# Engineering an antibody Fv against a Paenibacillus acetyltransferase

The starting design is an antibody Fv modelled against a GCN5-related N-acetyltransferase from Paenibacillus, where it sits across a surface of strands, helices and connecting loops. Every structure and binding outcome described here comes from computational prediction, not from measurement.

Target sequence: MDKRNIQTGPSSFYIEDNGKKVAEISYSPQGNGVISIDHTYISPGLRGQGIADELVRKVIGYAREENLKIIPACSYAGHYFDKNLDDRALLHK

Starting design: VH: QVQLVQSGAEVKKPGASVKVSCKASGYTFTSSSMHWVRQAPGQGLEWMGYIIISNGYTKYNEKFKGKATMTSDTSASTAYMELSSLRSDDTAVYYCARELDPLSGALDYWGQGTTVTVSS VL: DIVMTQSPSTLSASVGDRVTITCKASQSDIINLAWYQQKPGKAPKLLISDADVLESGVPSRFSGSGSGTEFTLTISSLQPDDFATYFCQQLYSSPYTFGQGTKLEIK

A model of the two together, with the target as the first chain:
């Protein structure tokens, strides 16, 4: 079983390979207990392995812990919440 | 074969509104986001926002919030962009463009463009 | 907003020349960038996604490179069909801004 080494940045979660970021999700505070997921990137060779969903779940875990709501401000984040109904309670109106 | 066919050119007076359509074919319309990009005469490209077709979520460039409204009709495989309270500086070519891949975000297919001219 | 600054704004070149167009971001860590070609009266055409991935049907004389704040589009041997305006677009953070464009003209 291969472990994905997801690292924590100041406002991101990412994976490095040989010192280069190969996957990243980033978010930004919007005030009033809201964060915006602004960017989800997976290098072409890593796509199709569920990594993007794991990165979104990292942000969801952070939001739950900090009692935050989420704006899905990137295309992938929007698709994630469309297919993951239980997590929609975290969406900012 | 992917195609995006936009509605025809429009000439409007200041204060009017216009709704541009973008009909998609050759792919599963709900599998992608549709972006809108404008190009004023002799100018560069300006990203306006996108709509996620499967769920209707929209993200706008702040510059166009309140000006542009993006919608879609999945039964007609058509995206729309409405511009309200038109001014002369809204004169531009407006493009719809399909997102290649949610994880890339690059725009791989573009409509032919719709020219909107706003003049008194 | 991330500002993308292209250089040069206009480039005159001859068929057969090697041409390099640069796009600089106002913010570091841009890993998600596209290049487009636009001819007069036509919609833009995607050439490069993900900074260095050549799109299907694009001639191999086009290549992209770079990361962080500086990205380049290279045409290894300019052909008559390549005279156009070129735009970069950052896809890292909304709004997904374009560079101002580089017009490549025949010398």
């Amino acid at each position: 079983m291969d472990k994905r080494n997801i690292q924590t940045g100041p406002s991101s979660f990412y994976i490095e390979d040989n010192g280069k970021k190969v996957a990243e999700i980033s978010y930004s505070p919007q005030g009033n207990g809201v964060i915006s997921i602004d960017h989800t990137y997976i290098s072409p060779g890593l796509r199709g392995q569920g990594i993007a969903d794991e990165l979104v779940r990292k942000v969801i875990g952070y939001a739950r812990e900090e009692n935050l709501k989420i704006i899905p401000a990137c295309s992938y984040a929007g698709h994630y919440f469309d297919k993951n109904l239980d997590d929609r309670a975290l969406l900012h109106k | 074969q992917v195609q995006l066919v936009q509605s025809g050119a429009e000439v409007k007076k200041p204060g009017a509104s216009v709704k541009v359509s973008c009909k998609a074919s050759g792919y599963t319309f709900t599998s992608s986001s549709m972006h809108w990009v404008r190009q004023a005469p002799g100018q560069g490209l300006e990203w306006m926002g996108y709509i996620i077709i499967s769920n209707g979520y929209t993200k706008y460039n702040e510059k166009f919030k309140g000006k542009a409204t993006m919608t879609s009709d999945t039964s007609a495989s058509t995206a729309y962009m409405e511009l309200s309270s038109l001014r002369s500086d809204d004169t531009a070519v407006y493009y719809c463009a399909r997102e290649l891949d949610p994880l890339s975000g690059a725009l791989d297919y573009w409509g032919q463009g719709t020219t909107v001219t706003v003049s008194s | 907003d991330i500002v993308m600054t292209q250089s040069p704004s206009t480039l005159s070149a001859s068929v057969g020349d090697r041409v390099t167009i640069t796009c600089k971001a106002s913010q570091s860590d841009i890993i998600n960038l596209a290049w487009y070609q636009q001819k007069p009266g036509k919609a833009p055409k995607l050439l490069i996604s993900d900074a260095d991935v050549l799109e299907s049907g694009v001639p191999s004389r086009f290549s992209g490179s770079g990361s962080g704040t500086e990205f380049t589009l290279t045409i290894s041997s300019l052909q008559p069909d390549d005279f156009a305006t070129y735009f970069c677009q950052q896809l890292y953070s909304s709004p997904y801004t374009f560079g101002q464009g580089t017009k490549l003209e025949i010398k």

Residues are numbered sequentially along each chain, not by an antibody numbering scheme.

In heavy-chain CDR-H3, Leu103 rests against target Ile42, Arg47, Ala52 and Tyr76, and Pro102 against target Ser75, Tyr76 and His79. Heavy-chain Asp101 forms a salt bridge with target Arg47, while heavy-chain Ser33 and Glu99 hydrogen-bond to target Ser75. CDR-H2 covers the target from Ile71 to Ser75.

Light-chain Ile31 and Asn32 lie against target Tyr41, and light-chain Asp50 touches target Pro44 and pairs with target Arg47. The backbones of light-chain Leu91 and Tyr92 hydrogen-bond to target His39, and light-chain Tyr96 bonds to the backbone of target Asp38.

Each variant is made from, and compared with, the best design so far, called the parent.

## 1. Heavy-chain L103A

With L103A, interaction with the target is predicted to be disfavoured. The parent's CDR-H3 leucine contacts target Ile42, Arg47, Ala52 and Tyr76, whereas the alanine variant cannot be placed reliably. A methyl group is probably too small to fill this largely nonpolar pocket. The parent is retained.

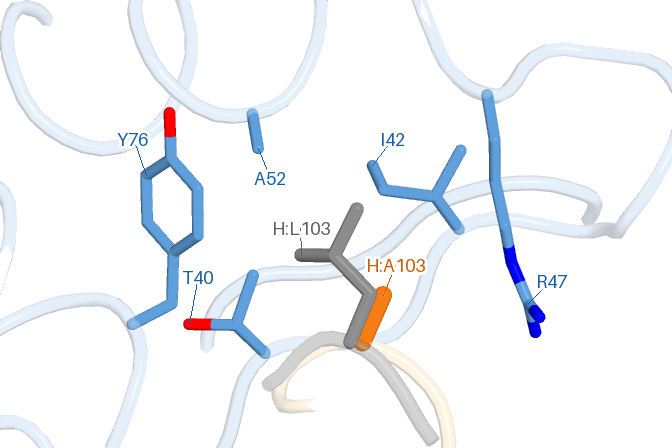
Heavy-chain L103A, with the old side chain in gray, the new one in orange, and target Thr40, Ile42, Arg47, Ala52 and Tyr76 in blue. Throughout, dashed lines are the polar contacts of just the one model drawn; the text counts only contacts that most of the models share.

## 2. Heavy-chain D101I

The D101I variant is expected to bind the target less well. Aspartate at this CDR-H3 position forms a salt bridge with target Arg47, which uncharged isoleucine cannot do. That loss is a plausible cause, although the variant has no dependable pose to confirm it. Aspartate stays.

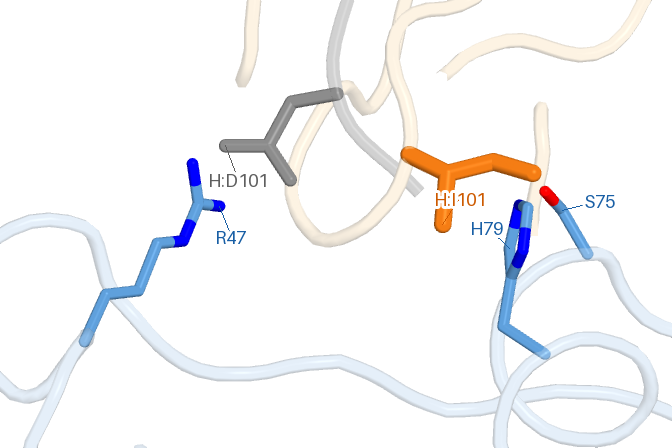
Heavy-chain D101I, laid onto the parent's pose, with target Arg47, Ser75 and His79.

## 3. Heavy-chain L103D

The computed effect of L103D on binding is unfavourable. Leucine's packing against target Ile42, Arg47, Ala52 and Tyr76 gives way to an uncertain arrangement. Even with an arginine nearby, stripping water from a carboxylate to bury it here probably costs more than it returns. The mutation is dropped.

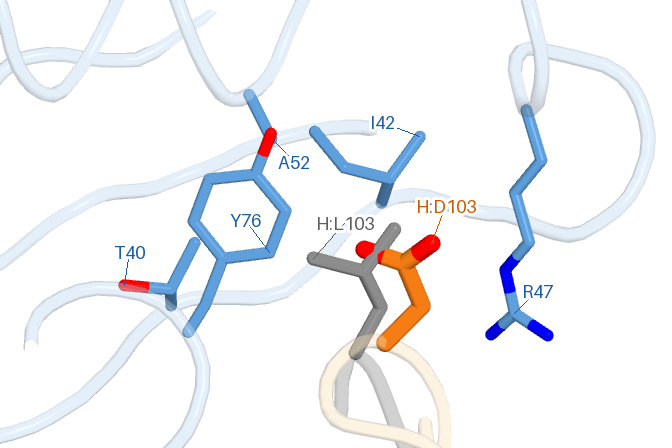
Heavy-chain L103D among target Thr40, Ile42, Arg47, Ala52 and Tyr76.

## 4. Light-chain Y92F

With Y92F, the modelled interaction is disfavoured. The CDR-L3 tyrosine bonds to target His39 through its backbone, which phenylalanine shares, so that contact does not explain the result. The missing hydroxyl may matter, but the variant's placement is too uncertain to show how. Tyrosine is kept.

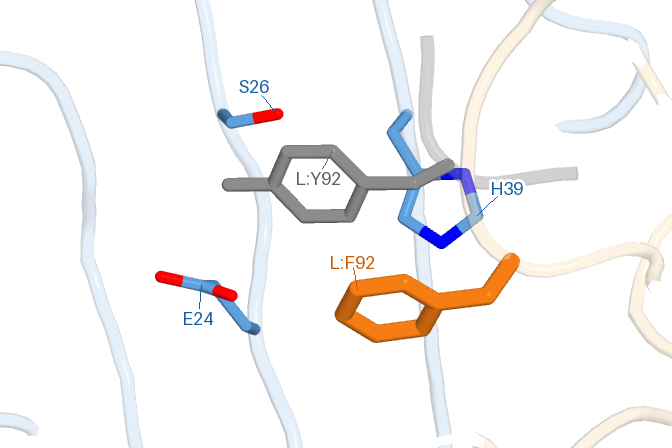
Light-chain Y92F beside target Glu24, Ser26 and His39.

## 5. Light-chain D29W

The D29W variant is predicted to bind about as well as the parent. The CDR-L1 aspartate has no persistent target contact, while tryptophan lies against target Glu16, Lys20 and Lys21. Heavy-chain Leu103 also gains contact with target Thr40, and light-chain Tyr92 a hydrogen bond to target Lys21. Packing against flexible, charged side chains may simply be worth little. The parent is unchanged.

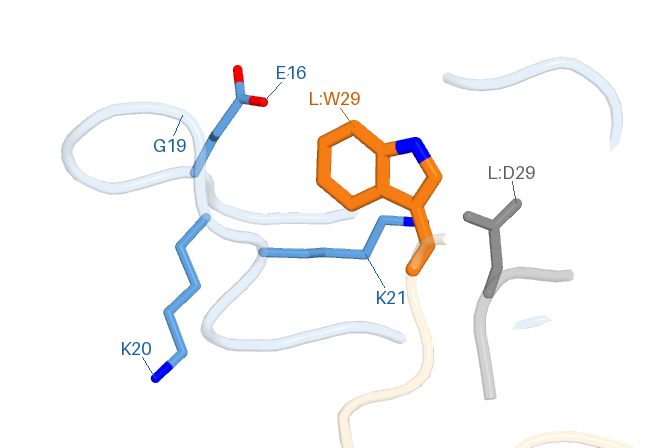
Light-chain D29W with target Glu16, Gly19, Lys20 and Lys21.

## 6. Heavy-chain S104Y

For S104Y, the binding prediction is unfavourable. This CDR-H3 serine only grazes target Arg47, and no trustworthy pose emerges with tyrosine. The large ring may crowd the loop or its neighbours, though the contacts cannot establish this. Serine remains.

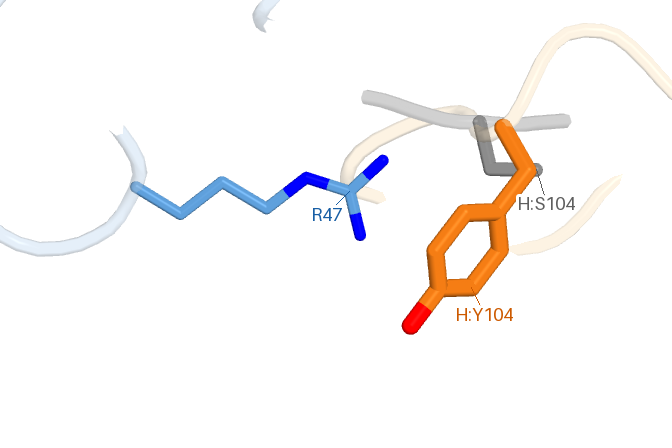
Heavy-chain S104Y near target Arg47.

## 7. Heavy-chain L103F

With L103F, interaction with the target is predicted to be favoured. Phenylalanine keeps leucine's contacts with target Ile42, Arg47, Ala52 and Tyr76 and extends to target Thr40. The larger hydrophobic side chain appears to fill the pocket more completely, and the variant improves even though heavy-chain Ser33 loses its hydrogen bond to target Ser75. This variant becomes the parent.

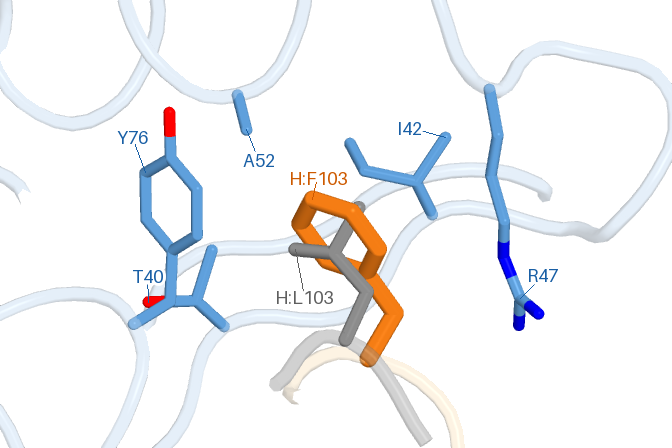
Heavy-chain L103F among target Thr40, Ile42, Arg47, Ala52 and Tyr76.

## 8. Heavy-chain P102D

The P102D variant is expected to bind far better. In the current parent, this CDR-H3 proline rests against target Tyr76. Aspartate contacts both Ser75 and Tyr76 of the target helix and hydrogen-bonds to its His79.

Elsewhere, heavy-chain Ser33 regains its bond to target Ser75 and light-chain Asp50 gains one to target Tyr41, while heavy-chain Ile52 loses contact with target Ser75. A carboxylate plausibly suits the polar groups on this helix, and removing proline may also let the loop settle differently. P102D is carried forward with L103F.

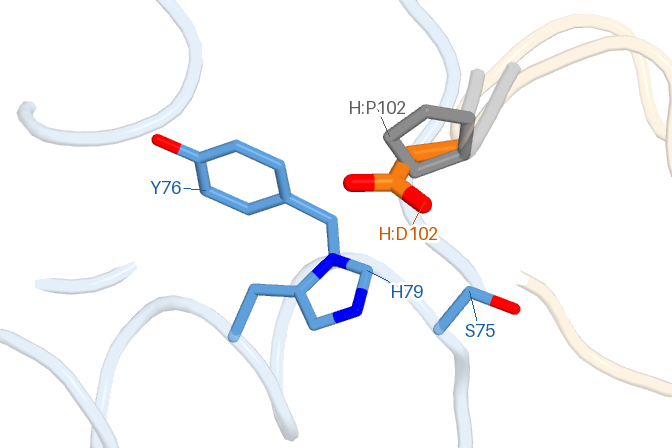
Heavy-chain P102D beside target Ser75, Tyr76 and His79.

## 9. Heavy-chain T30N

The computed effect of T30N on binding is neutral. Threonine and asparagine at this CDR-H1 position both make only glancing contact with target His79. The backbone of heavy-chain Ser31 gains a hydrogen bond to that histidine, but exchanging small polar residues at the rim seems to matter little. The mutation is not adopted.

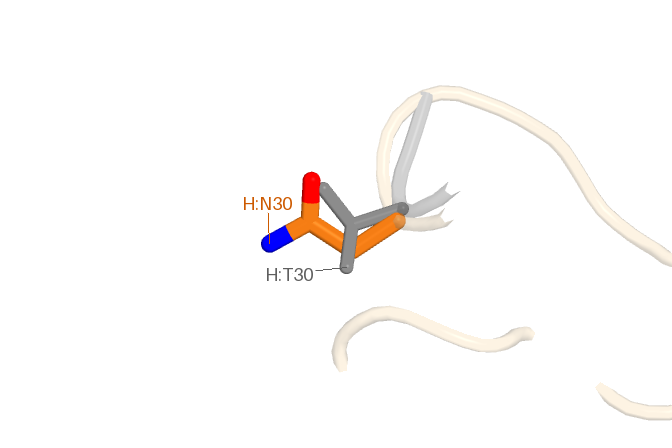
Heavy-chain T30N, with no target residue close enough to be drawn.

## 10. Heavy-chain S33D

With S33D, the modelled interaction is strongly disfavoured. The CDR-H1 serine hydrogen-bonds to target Ser75, which aspartate scarcely reaches. Heavy-chain Glu99 also loses its bond to that residue, and light-chain Tyr92 loses contact with target Glu24. An added negative charge near heavy-chain Glu99 probably upsets the local hydrogen-bond network. Serine is retained.

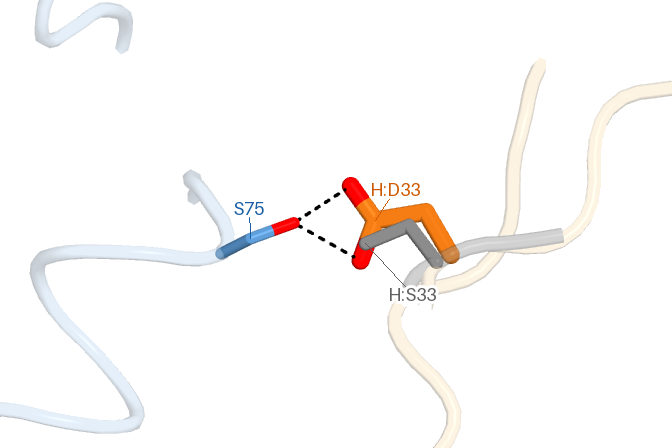
Heavy-chain S33D beside target Ser75.

## 11. Heavy-chain F103N

The F103N variant is predicted to bind far worse. In the parent, phenylalanine touches target Thr40, Tyr41, Ile42, Arg47, Ala52 and Tyr76; of these, asparagine keeps only Ile42. Salt bridges from heavy-chain Asp101 to target Arg47 and from heavy-chain Lys59 to target Asp38 disappear.

Heavy-chain Asp102 trades contact with target Ser75 for packing and a backbone hydrogen bond with target Arg47, and heavy-chain Ile52 regains target Ser75. These shifts suggest that the ring both fills the pocket and positions its loop. Phenylalanine stays.

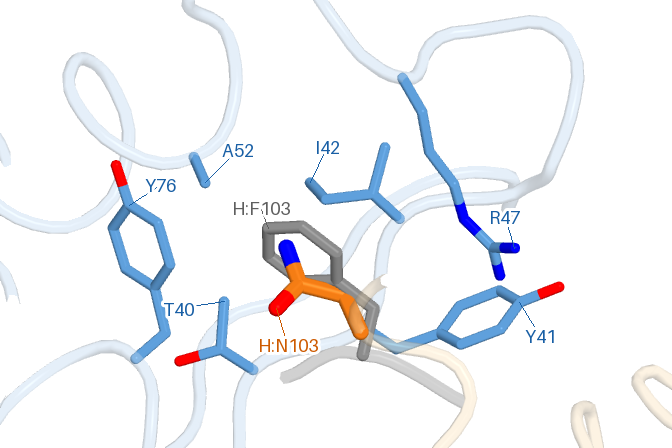
Heavy-chain F103N among target Thr40, Tyr41, Ile42, Arg47, Ala52 and Tyr76.

## 12. Light-chain L91Y

For L91Y, the binding prediction is unfavourable. The CDR-L3 leucine makes a backbone hydrogen bond to target His39, whereas tyrosine hardly meets it. Light-chain Asn32 and heavy-chain Phe103 lose contact with target Tyr41, and heavy-chain Lys59 loses its salt bridge with target Asp38.

New hydrogen bonds, from light-chain Asn32 to target His39 and from the heavy-chain Thr30 backbone to target His79, do not compensate. The bulkier side chain probably displaces its surroundings, so even a position that binds through its backbone may resist change. Leucine is kept.

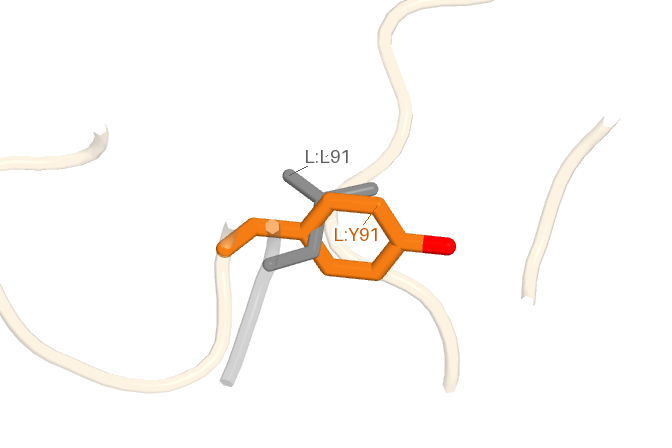
Light-chain L91Y, with no target residue near enough to appear.

## 13. Light-chain D52Y

With D52Y, interaction with the target is expected to be favoured. The CDR-L2 aspartate makes no lasting target contact, but tyrosine lies against target Pro44, and light-chain Val53 now does too. Aromatic rings often pack well against proline, whose rigid ring probably offers a well-defined nonpolar surface here. This variant becomes the parent.

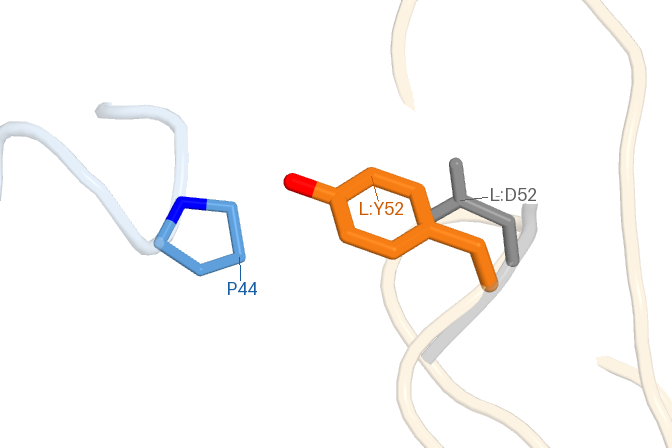
Light-chain D52Y beside target Pro44.

## 14. Light-chain N32L

The N32L variant is predicted to bind less well. The CDR-L1 asparagine contacts target Tyr41, and leucine adds contact with target His39. However, hydrogen bonds from light-chain Asp50 to target Tyr41 and from the light-chain Leu91 backbone to target His39 are lost. Extra nonpolar packing seems a poor exchange for these bonds, and the mutation is dropped.

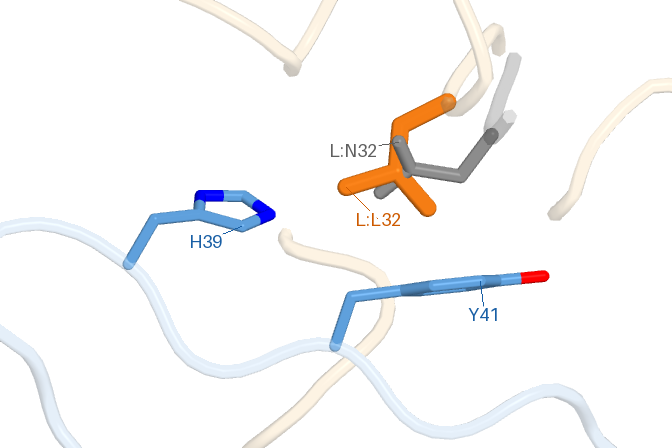
Light-chain N32L with target His39 and Tyr41.

## 15. Heavy-chain I52Y

The computed effect of I52Y on binding is unfavourable. The CDR-H2 isoleucine covers target Ala73 and Cys74, and tyrosine spreads further, onto target Pro72 and Ser75. Heavy-chain Ser33 and Glu99 lose their hydrogen bonds to target Ser75, which bonds to heavy-chain Asp102 instead. At target Tyr41, a bond from the light-chain Ile31 backbone replaces that from light-chain Asp50. The ring probably intrudes on the polar network around target Ser75. Isoleucine remains.

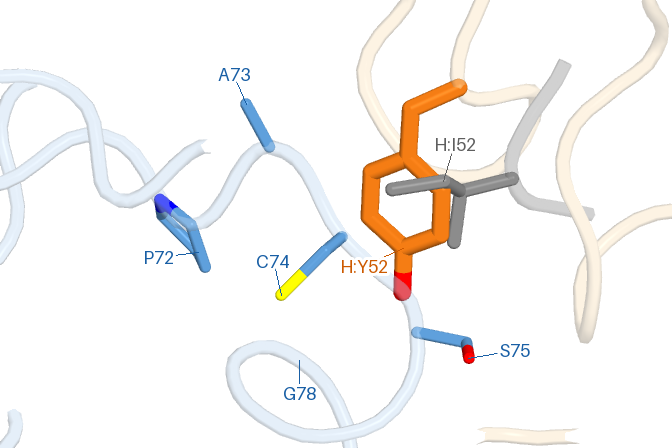
Heavy-chain I52Y with target Pro72, Ala73, Cys74, Ser75 and Gly78.

## 16. Heavy-chain F103D

With F103D, the modelled interaction is strongly disfavoured. Of the pocket that phenylalanine fills, aspartate touches only target Ile42. Heavy-chain Asp101 loses its salt bridge with target Arg47, and heavy-chain Asp102 its packing against target Ser75 and Tyr76. As with asparagine, a short polar side chain appears unable to anchor the loop. The parent is retained.

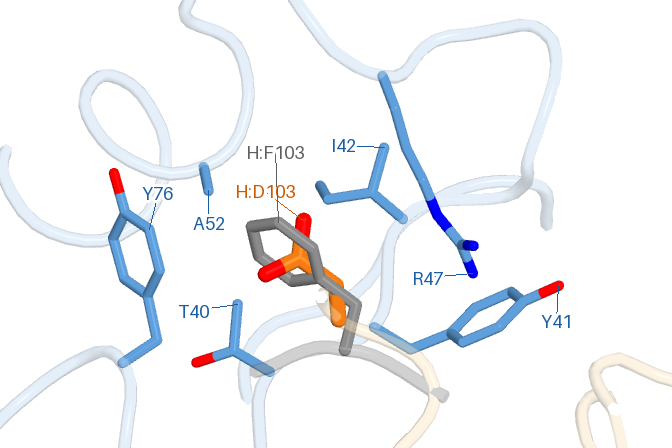
Heavy-chain F103D among target Thr40, Tyr41, Ile42, Arg47, Ala52 and Tyr76.

## 17. Heavy-chain D102S

The D102S variant is expected to bind worse. Aspartate lies against target Ser75 and Tyr76, while serine keeps only the latter. The earlier hydrogen bond to target His79 is not evident in this parent, so its loss cannot be assumed to be the cause. Since both serine and proline fall short, aspartate's charge or shape probably contributes something beyond freeing the backbone. Aspartate stays.

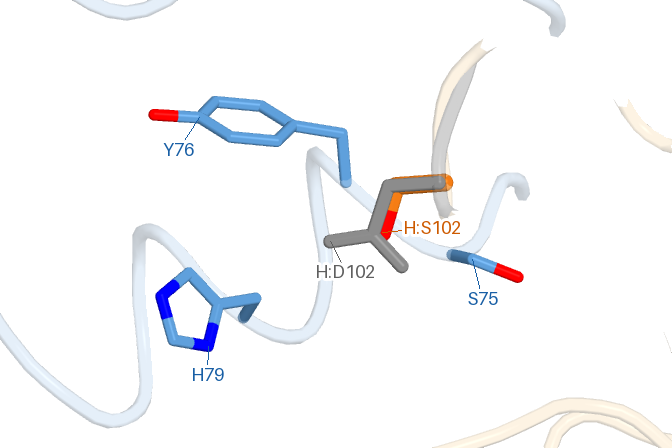
Heavy-chain D102S beside target Ser75, Tyr76 and His79.

## The resulting design

The best design overall combines heavy-chain P102D+L103F with light-chain D52Y. It is predicted to bind far better than the starting design, with moderate confidence in the modelled interface.

Final design: VH: QVQLVQSGAEVKKPGASVKVSCKASGYTFTSSSMHWVRQAPGQGLEWMGYIIISNGYTKYNEKFKGKATMTSDTSASTAYMELSSLRSDDTAVYYCARELDDFSGALDYWGQGTTVTVSS VL: DIVMTQSPSTLSASVGDRVTITCKASQSDIINLAWYQQKPGKAPKLLISDAYVLESGVPSRFSGSGSGTEFTLTISSLQPDDFATYFCQQLYSSPYTFGQGTKLEIK

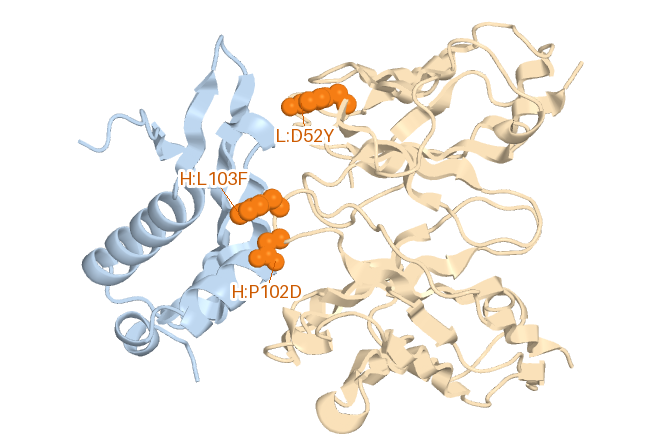
The whole final complex, with the target in pale blue, the binder in pale orange, and side chains that differ from the start as orange spheres.

## What this target wants from a binder

The predictions favour a large hydrophobic side chain at heavy-chain position 103, in the pocket around target Ile42, Arg47, Ala52 and Tyr76. Phenylalanine is the best of those tried, ahead of leucine. Beside it they favour aspartates: heavy-chain Asp101 to pair with target Arg47, and heavy-chain Asp102 against target Ser75 and Tyr76. At light-chain position 52 they favour tyrosine against target Pro44.

The favoured designs also preserve the surrounding polar contacts. Heavy-chain Ser33 and Glu99 hold target Ser75, light-chain Asp50 engages target Tyr41 and Arg47, and the light-chain Leu91 backbone meets target His39. In the final model, light-chain Tyr92 hydrogen-bonds to target Lys21 and Glu24, which may explain the preference for its hydroxyl.

The predictions argue against small or polar residues at heavy-chain 103, aspartate at heavy-chain 33, leucine at light-chain 32, and tyrosine at heavy-chain 52, heavy-chain 104 or light-chain 91. Added contacts at the rim, as with light-chain D29W and heavy-chain T30N, bring no clear predicted gain. Extra bulk appears to help where it meets a firm nonpolar surface, and to hurt where it crowds an established hydrogen-bond network.